Engineer: Which surface of the target does the binder cover?

Analyst: It covers several strands and a neighbouring helix of Exodeoxyribonuclease III, a DNA repair enzyme from Alphaproteobacteria. All structures and outcomes here are predictions, with no measurements behind them.

Engineer: The target sequence is: MVVSTKGGALRFASLYLPNGNPPDTDKYRYKLAWFDRLIAYARQRLELEEPFILAGDYNVIADPRDARDIAQWTGDALYLPATRARFRALANLGFTDALRATSDEAGLYSFWDYQAGAWQKNNGIRIDHLMLSPEASDRLAGCGIDAEVRALEKPSDHVPVWADLRLEGT

The starting minibinder, 72 residues long, is: MNLRVRVQGDILELIIGGNVSTFRNREDADGLEYVIETPDGRRFRVAVTLADPELQILEIRRTELPSAAELN

A model of the two together, with the target as the first chain:
């Protein structure tokens, strides 16, 4: 059986959602409007029926498993109900969170602040996501978070998150 | 063969057969087009588009091309 990507495209979007804080300002309205525009963009791309990955810093904590101390975030733009509702709306279009397709575990984080000893206390959050179209999800072969990078000399406060997609088969 | 998509902050990497392509969200990459070849001889066209000026989403489209043997 030969499986070919010849003639078909793989699409990747690199994105960076606004932080949205403080939430009692126009910054949060801007974040939500940005998110709504992202959802419309994503819906249009699903019509292509191609493997498509929406990847980047979403600035969204999707659920309690995605934060060491979720109580810290209950009033934060990253976790407010309207924020989570939009992330859920994106998923409901047909996108799959690659990490959650492969793991239910708590404690999988992509970001630790530089301040307040967050790394040393493991006070992290997962806000970098790889959202997969159905066609990309069908090819998912693995995913992960390179948390060890945070322990290196002069690291970014974000660590790499990745997904492996099979180019052959389905 | 697998393709790895890896993101860290505003950097996206595509990794195929040891070939690494790196894209930064804020770079002026709109309209960039090139071909990569993996060690197994497969060839891919990569095209980069700024998909939405307001969202500043960098969209990368990758299409497999015929190999050199298939062109003859």
């Amino acid at each position: 059986m030969v499986v070919s990507t010849k003639g078909g495209a793989l699409r990747f979007a690199s994105l960076y959602l606004p932080n949205g804080n403080p939430p009692d300002t126009d910054k949060y309205r801007y974040k939500l409007a940005w998110f709504d525009r992202l959802i419309a963009y994503a819906r249009q791309r699903l019509e292509l029926e191609e493997p498509f990955i929406l990847a980047g810093d979403y600035n969204v904590i999707a659920d309690p498993r995605d934060a060491r101390d979720i109580a810290q975030w209950t009033g934060d733009a990253l976790y407010l109900p309207a924020t989570r509702a939009r992330f859920r709306a994106l998923a409901n279009l047909g996108f799959t969170d690659a990490l959650r397709a492969t793991s239910d575990e708590a404690g999988l984080y992509s970001f630790w602040d530089y301040q307040a000893g967050a790394w040393q206390k493991n006070n992290g959050i997962r806000i970098d996501h790889l959202m997969l179209s159905p066609e990309a999800s069908d090819r998912l072969a693995g995913c992960g978070i390179d948390a060890e990078v945070r322990a290196l000399e002069k690291p970014s406060d974000h660590v790499p998150v990745w997904a492996d997609l099979r180019l052959e088969g389905t | 063969m697998n393709l790895r998509v890896r993101v860290q902050g505003d950097i996206l990497e595509l990794i195929i057969g040891g070939n690494v392509s790196t894209f930064r969200n804020r770079e002026d990459a709109d309209g960039l087009e090139y071909v990569i070849e993996t060690p197994d001889g497969r060839r891919f066209r990569v095209a980069v588009t700024l998909a939405d000026p307001e969202l500043q989403i960098l969209e990368i489209r990758r299409t497999e091309l015929p190999s050199a043997a298939e062109l003859n």

How do they fit together?

Analyst: The binder's first strand pairs through its backbone with target Val161, Ala163 and Leu165, and its sixth strand with target Leu10, Phe12 and Ser14. Hydrophobic side chains gather around target Phe12, while acidic ones meet target Arg11, Arg37 and Arg45.

Engineer: What does p.Arg42Met + p.Ile57Met do to the binder?

Analyst: Predicted binding is essentially unchanged, so the starting design remains the running best. Binder residue 42 only grazes the target in either form. Met57 keeps isoleucine's contacts with target Ala13 and Tyr41 and also reaches Leu15 and Leu38, but binder Val7 and Asp52 lose some packing.

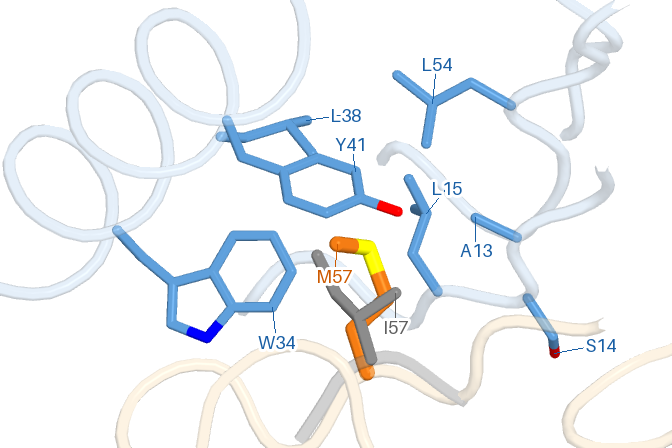
The binder's p.Ile57Met mutation near target Ala13, Leu15, Leu38 and Tyr41, with the old side chain gray, the new one orange and target residues blue. Dashes in these pictures mark polar contacts in a single prediction; the description keeps to bonds found in a majority of the models.

Engineer: How does p.Leu55Gln fare?

Analyst: It scores level with the running best and is not kept. Like leucine, glutamine lies against Trp34 and Arg37 on the target helix, and its amide adds a hydrogen bond to the Trp34 backbone. Binder Glu59 meanwhile loses its hydrogen bond to target Tyr41, which may offset that gain.

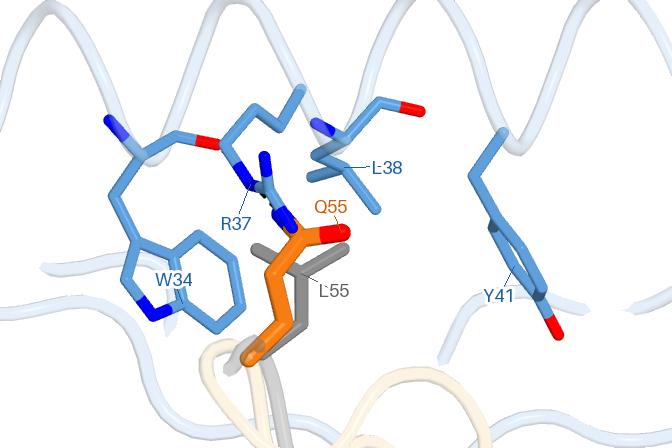
Binder p.Leu55Gln beside target Trp34, Arg37, Leu38 and Tyr41.

Engineer: And p.Val5Ile, in the first strand?

Analyst: Predicted binding holds steady, so valine stays. Both residues pair with the backbone of target Ala163 and touch Phe12. Isoleucine's extra carbon reaches target Ile53, but nearby binder Val7 loses contact with target Leu130 and Val161, so the added bulk may just redistribute the packing.

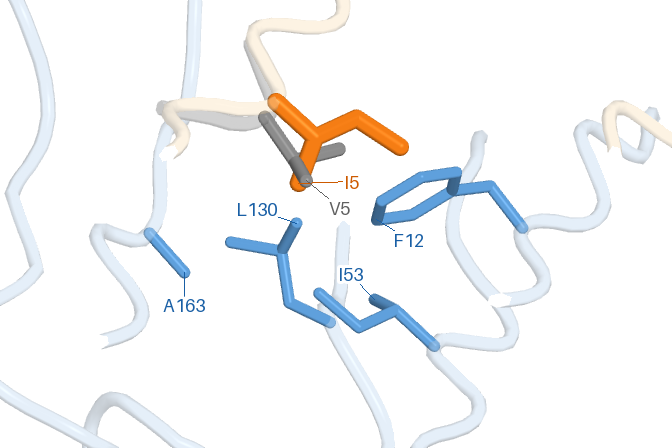
Binder p.Val5Ile among target Phe12, Ile53, Leu130 and Ala163.

Engineer: What happens with p.Pro53Ala?

Analyst: Predicted binding is improved, and this becomes the running best. The contacts don't explain it: neither residue touches the target consistently, and binder Val7 and Ile57 even lose some packing. Removing proline's rigid ring might let this loop settle more comfortably against the target helix.

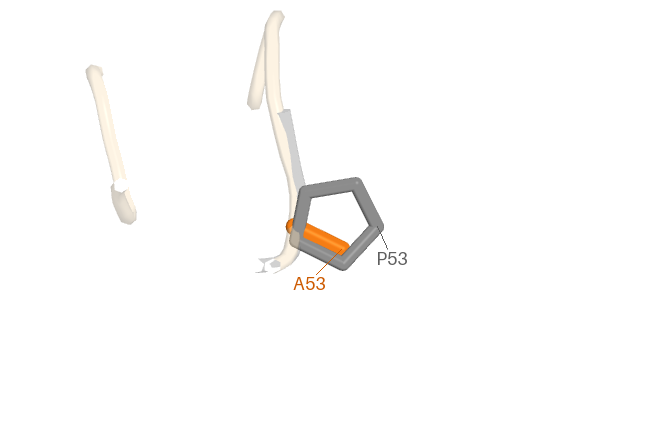
Binder p.Pro53Ala, with no target residue near enough to be shown.

Engineer: With Ala53 in place, what about p.Arg62Met?

Analyst: It scores above the running best and is carried forward. Both residues, at the end of the sixth strand, make the same backbone hydrogen bond with target Leu10. Elsewhere, binder Phe44, Leu55 and Ile57 gain packing, while a few contacts go, including binder Arg6's salt bridge to target Asp146. An uncharged, greasy side chain plausibly suits the surroundings of target Leu10 and Phe12 better than arginine does.

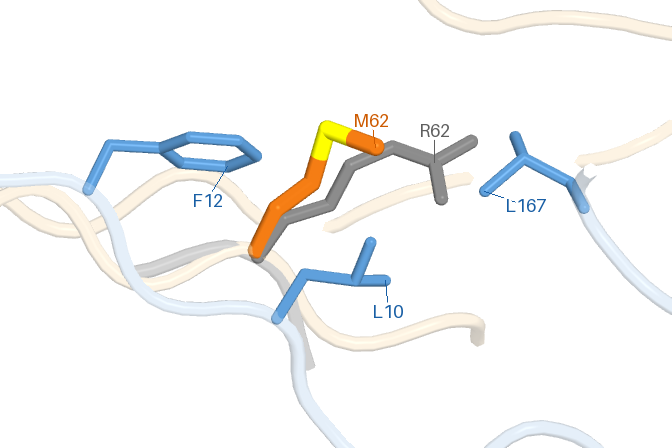
Binder p.Arg62Met near target Leu10, Phe12 and Leu167.

Engineer: What comes of p.Ala29Met + p.Arg61Glu?

Analyst: The pair improves predicted binding, and both join the running best. Binder Arg61 rests on target Ala9, with its positive charge close to target Arg11. Glu61 turns that likely repulsion into a salt bridge. Binder loop residue 29 has no lasting target contact before or after. The charge reversal is an appealing explanation, but this round cannot separate the two mutations.

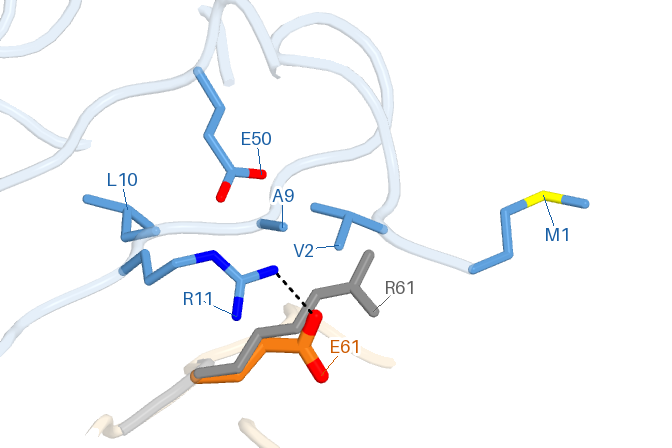
Binder p.Arg61Glu near target Ala9, Leu10, Arg11 and Glu50.

Engineer: Does p.Arg4Thr make a difference?

Analyst: Predicted binding is about the same, and Arg4 is retained. Arginine lies on target Trp162 and forms a salt bridge with Asp164, whereas the shorter threonine offers just a hydrogen bond to Asp164. That polar contact may be enough, or a new salt bridge from binder Arg42 to target Glu168 may compensate.

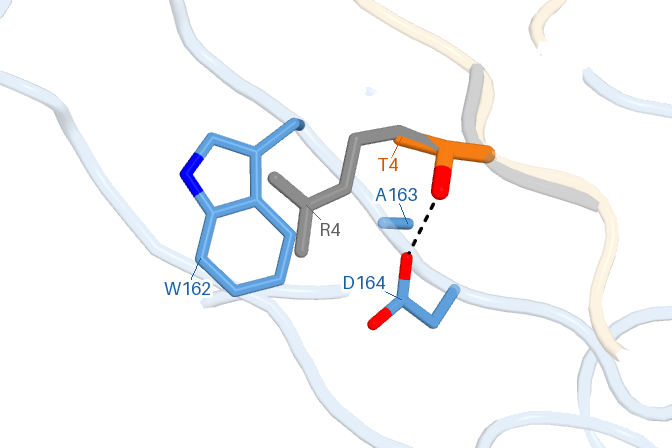
Binder p.Arg4Thr opposite target Trp162, Ala163 and Asp164.

Engineer: How about p.Asn25Ile + p.Glu59Trp?

Analyst: Predicted binding is reduced, so both are dropped. Binder Glu59 forms salt bridges with target Arg11 and Arg45 and a hydrogen bond with Tyr41. Tryptophan packs broadly, reaching target Phe12, Ala13 and Phe52 too, but gives up those polar bonds. Binder Ile25 likewise trades asparagine's hydrogen bond to target Ser14 for packing. Removing the acid between two arginines seems a likely cost, though either mutation could be responsible.

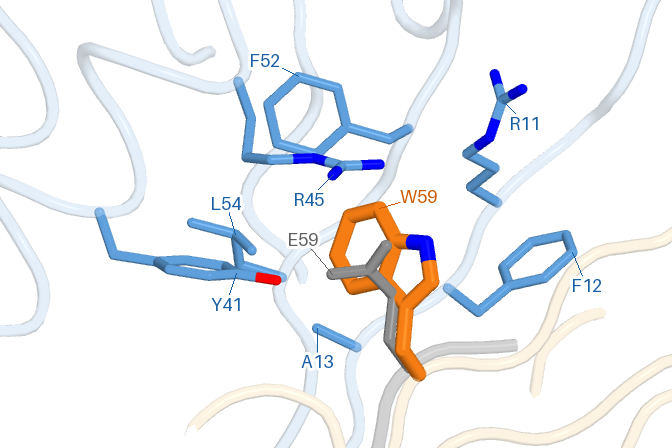
Binder p.Glu59Trp among target Arg11, Tyr41, Arg45 and Phe52.

Engineer: What if p.Glu61Arg restores the original residue?

Analyst: That scores about even with the running best, which keeps Glu61. The salt bridge to target Arg11 disappears and the like charges are neighbours again, although arginine does pack against target Ala9 and Arg11. So the charge reversal alone does not appear to account for the earlier gain. Binder Met29 may contribute, in a way its contacts don't reveal.

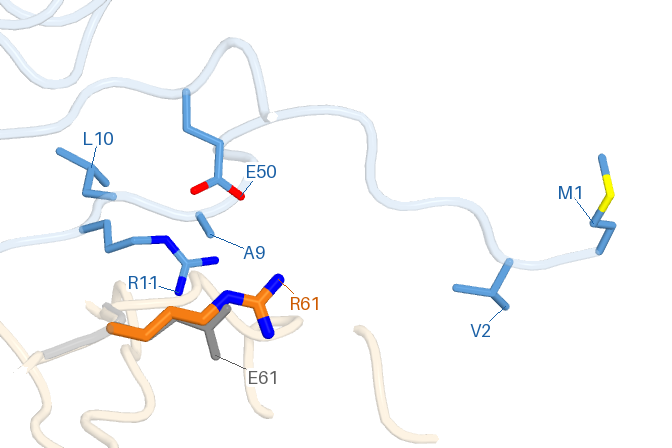
Binder p.Glu61Arg near target Ala9, Leu10, Arg11 and Glu50.

Engineer: Where does p.Met62Leu land?

Analyst: Level with the running best, so methionine stays. Leucine preserves the backbone bond to target Leu10 and adds packing on Phe12, while binder Ile16 and Asn25 lose some of theirs. One hydrophobic side chain appears able to stand in for another here.

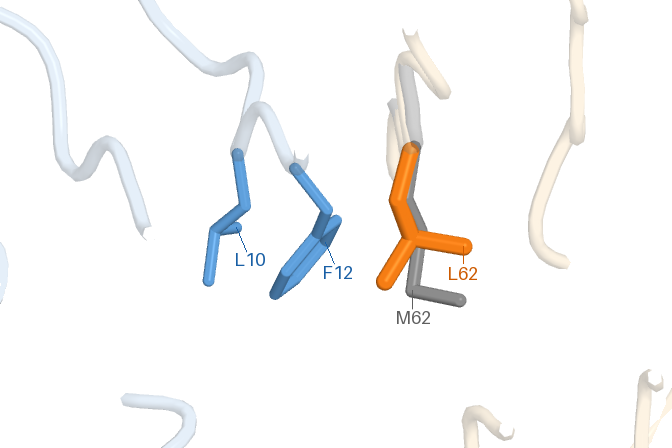
Binder p.Met62Leu beside target Leu10 and Phe12.

Engineer: And p.Met62Ile at the same position?

Analyst: Predicted binding is unchanged, and it is not adopted. Isoleucine also holds the bond to target Leu10 and touches Phe12. With methionine, leucine and isoleucine scoring alike, hydrophobic character probably matters more here than exact shape.

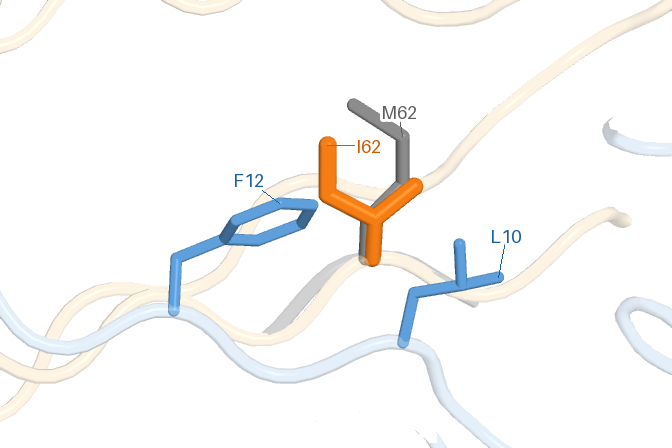
Binder p.Met62Ile next to target Leu10 and Phe12.

Engineer: What does p.Met1Arg do at the binder's N-terminus?

Analyst: It leaves predicted binding much as it is, and Met1 remains. Arginine loses methionine's packing on target Leu167 but keeps the backbone hydrogen bond to it. No salt bridge forms with nearby target Glu168. The side chain at this tip seems to count for little.

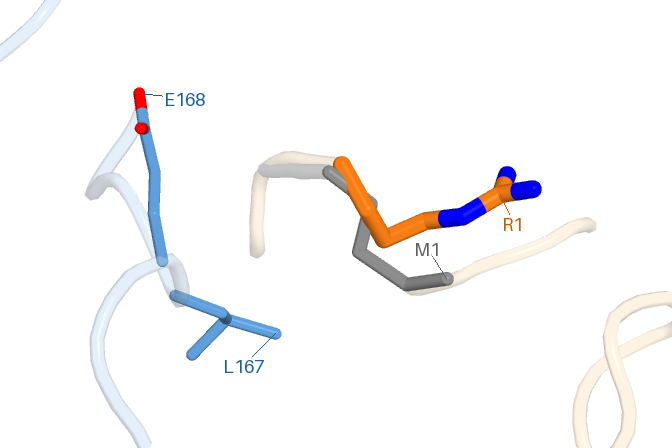
Binder p.Met1Arg near target Leu167 and Glu168.

Engineer: How does p.Arg26Tyr compare?

Analyst: It scores neither above nor below the running best, so it is set aside. Arginine in this binder loop has no stable target contact, while tyrosine packs against target Tyr16. The neighbouring binder Asn25 loses its packing on target Leu15, so the loop may merely swap one peripheral contact for another.

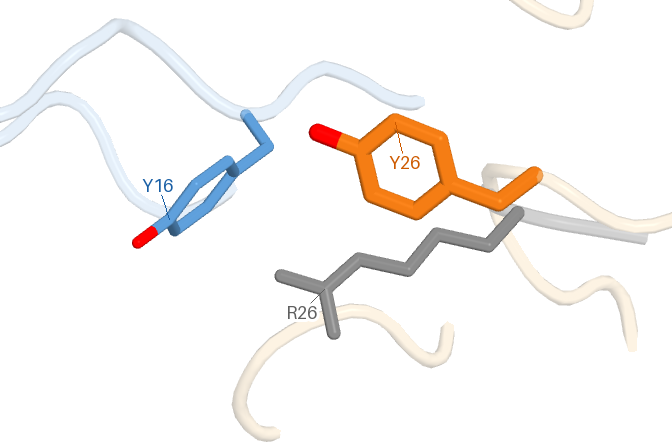
Binder p.Arg26Tyr beside target Tyr16.

Engineer: What about p.Leu3Val?

Analyst: Predicted binding shows no real change, and leucine is kept. Valine, though smaller, still reaches target Phe12 and Leu167 and pairs with the backbone of Leu165. Its branched shape is generally at home in a strand, which may help it substitute.

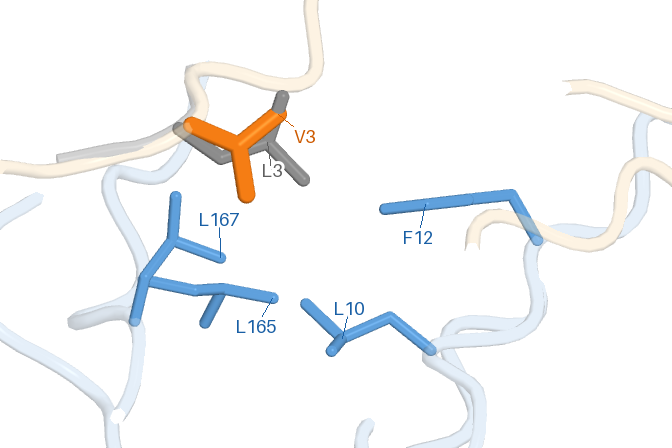
Binder p.Leu3Val among target Leu10, Phe12, Leu165 and Leu167.

Engineer: And p.Leu3Met?

Analyst: This also ties with the running best, and Leu3 stays. Methionine keeps leucine's contacts and adds packing on target Leu165, while binder Asn2 and Ile16 lose some. This patch appears to accept hydrophobic side chains of varying length.

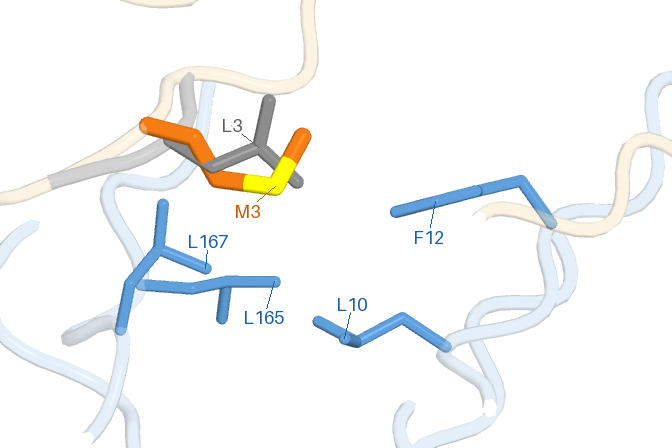
Binder p.Leu3Met among target Leu10, Phe12, Leu165 and Leu167.

Engineer: What is the effect of p.Ile57Val?

Analyst: Predicted binding is effectively unchanged, so the running best stands. Valine touches target Ala13 and Tyr41 just as isoleucine does, suggesting that the extra carbon is dispensable.

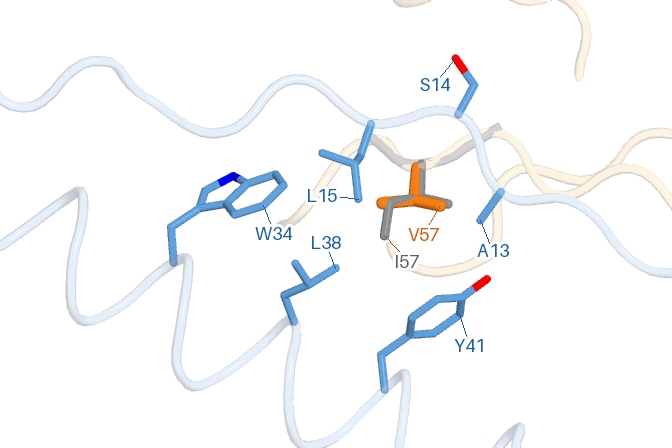
Binder p.Ile57Val near target Ala13, Leu38 and Tyr41.

Engineer: Which design is best overall?

Analyst: The one carrying p.Ala29Met + p.Pro53Ala + p.Arg61Glu + p.Arg62Met. Its predicted binding is greatly improved over the start, and its interface is modelled with confidence.

Its sequence is: MNLRVRVQGDILELIIGGNVSTFRNREDMDGLEYVIETPDGRRFRVAVTLADAELQILEIEMTELPSAAELN

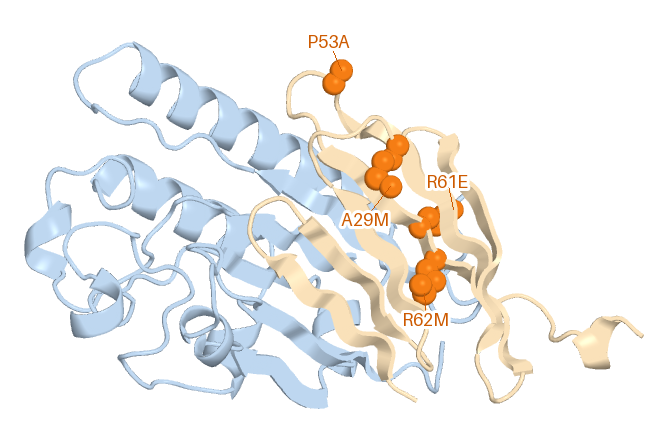
The whole final complex, with the target pale blue, the binder pale orange and the side chains that differ from the start as orange spheres.

Engineer: So what does this target want from a binder?

Analyst: The predictions favor two strands paired with the target's backbone, through binder residues 3, 5 and 7 on one side and 58, 60 and 62 on the other. Hydrophobic side chains at binder positions 3, 5, 14 and 60 cover target Phe12, and another at 57 meets target Ala13 and Tyr41. Where varied, their exact size matters little. Position 62 does better with methionine than arginine, and leucine or isoleucine serves equally. Alanine is preferred to proline at 53, and Met29 may help, though neither has a steady target contact.

The favored design also sets binder Asp52 against target Arg37, and Glu59 between target Arg11 and Arg45, while the charge at 61 is less decisive. Avoid replacing the polar bonds of binder Glu59 and Asn25 together with hydrophobic bulk, and don't expect extra contacts alone to improve predicted binding.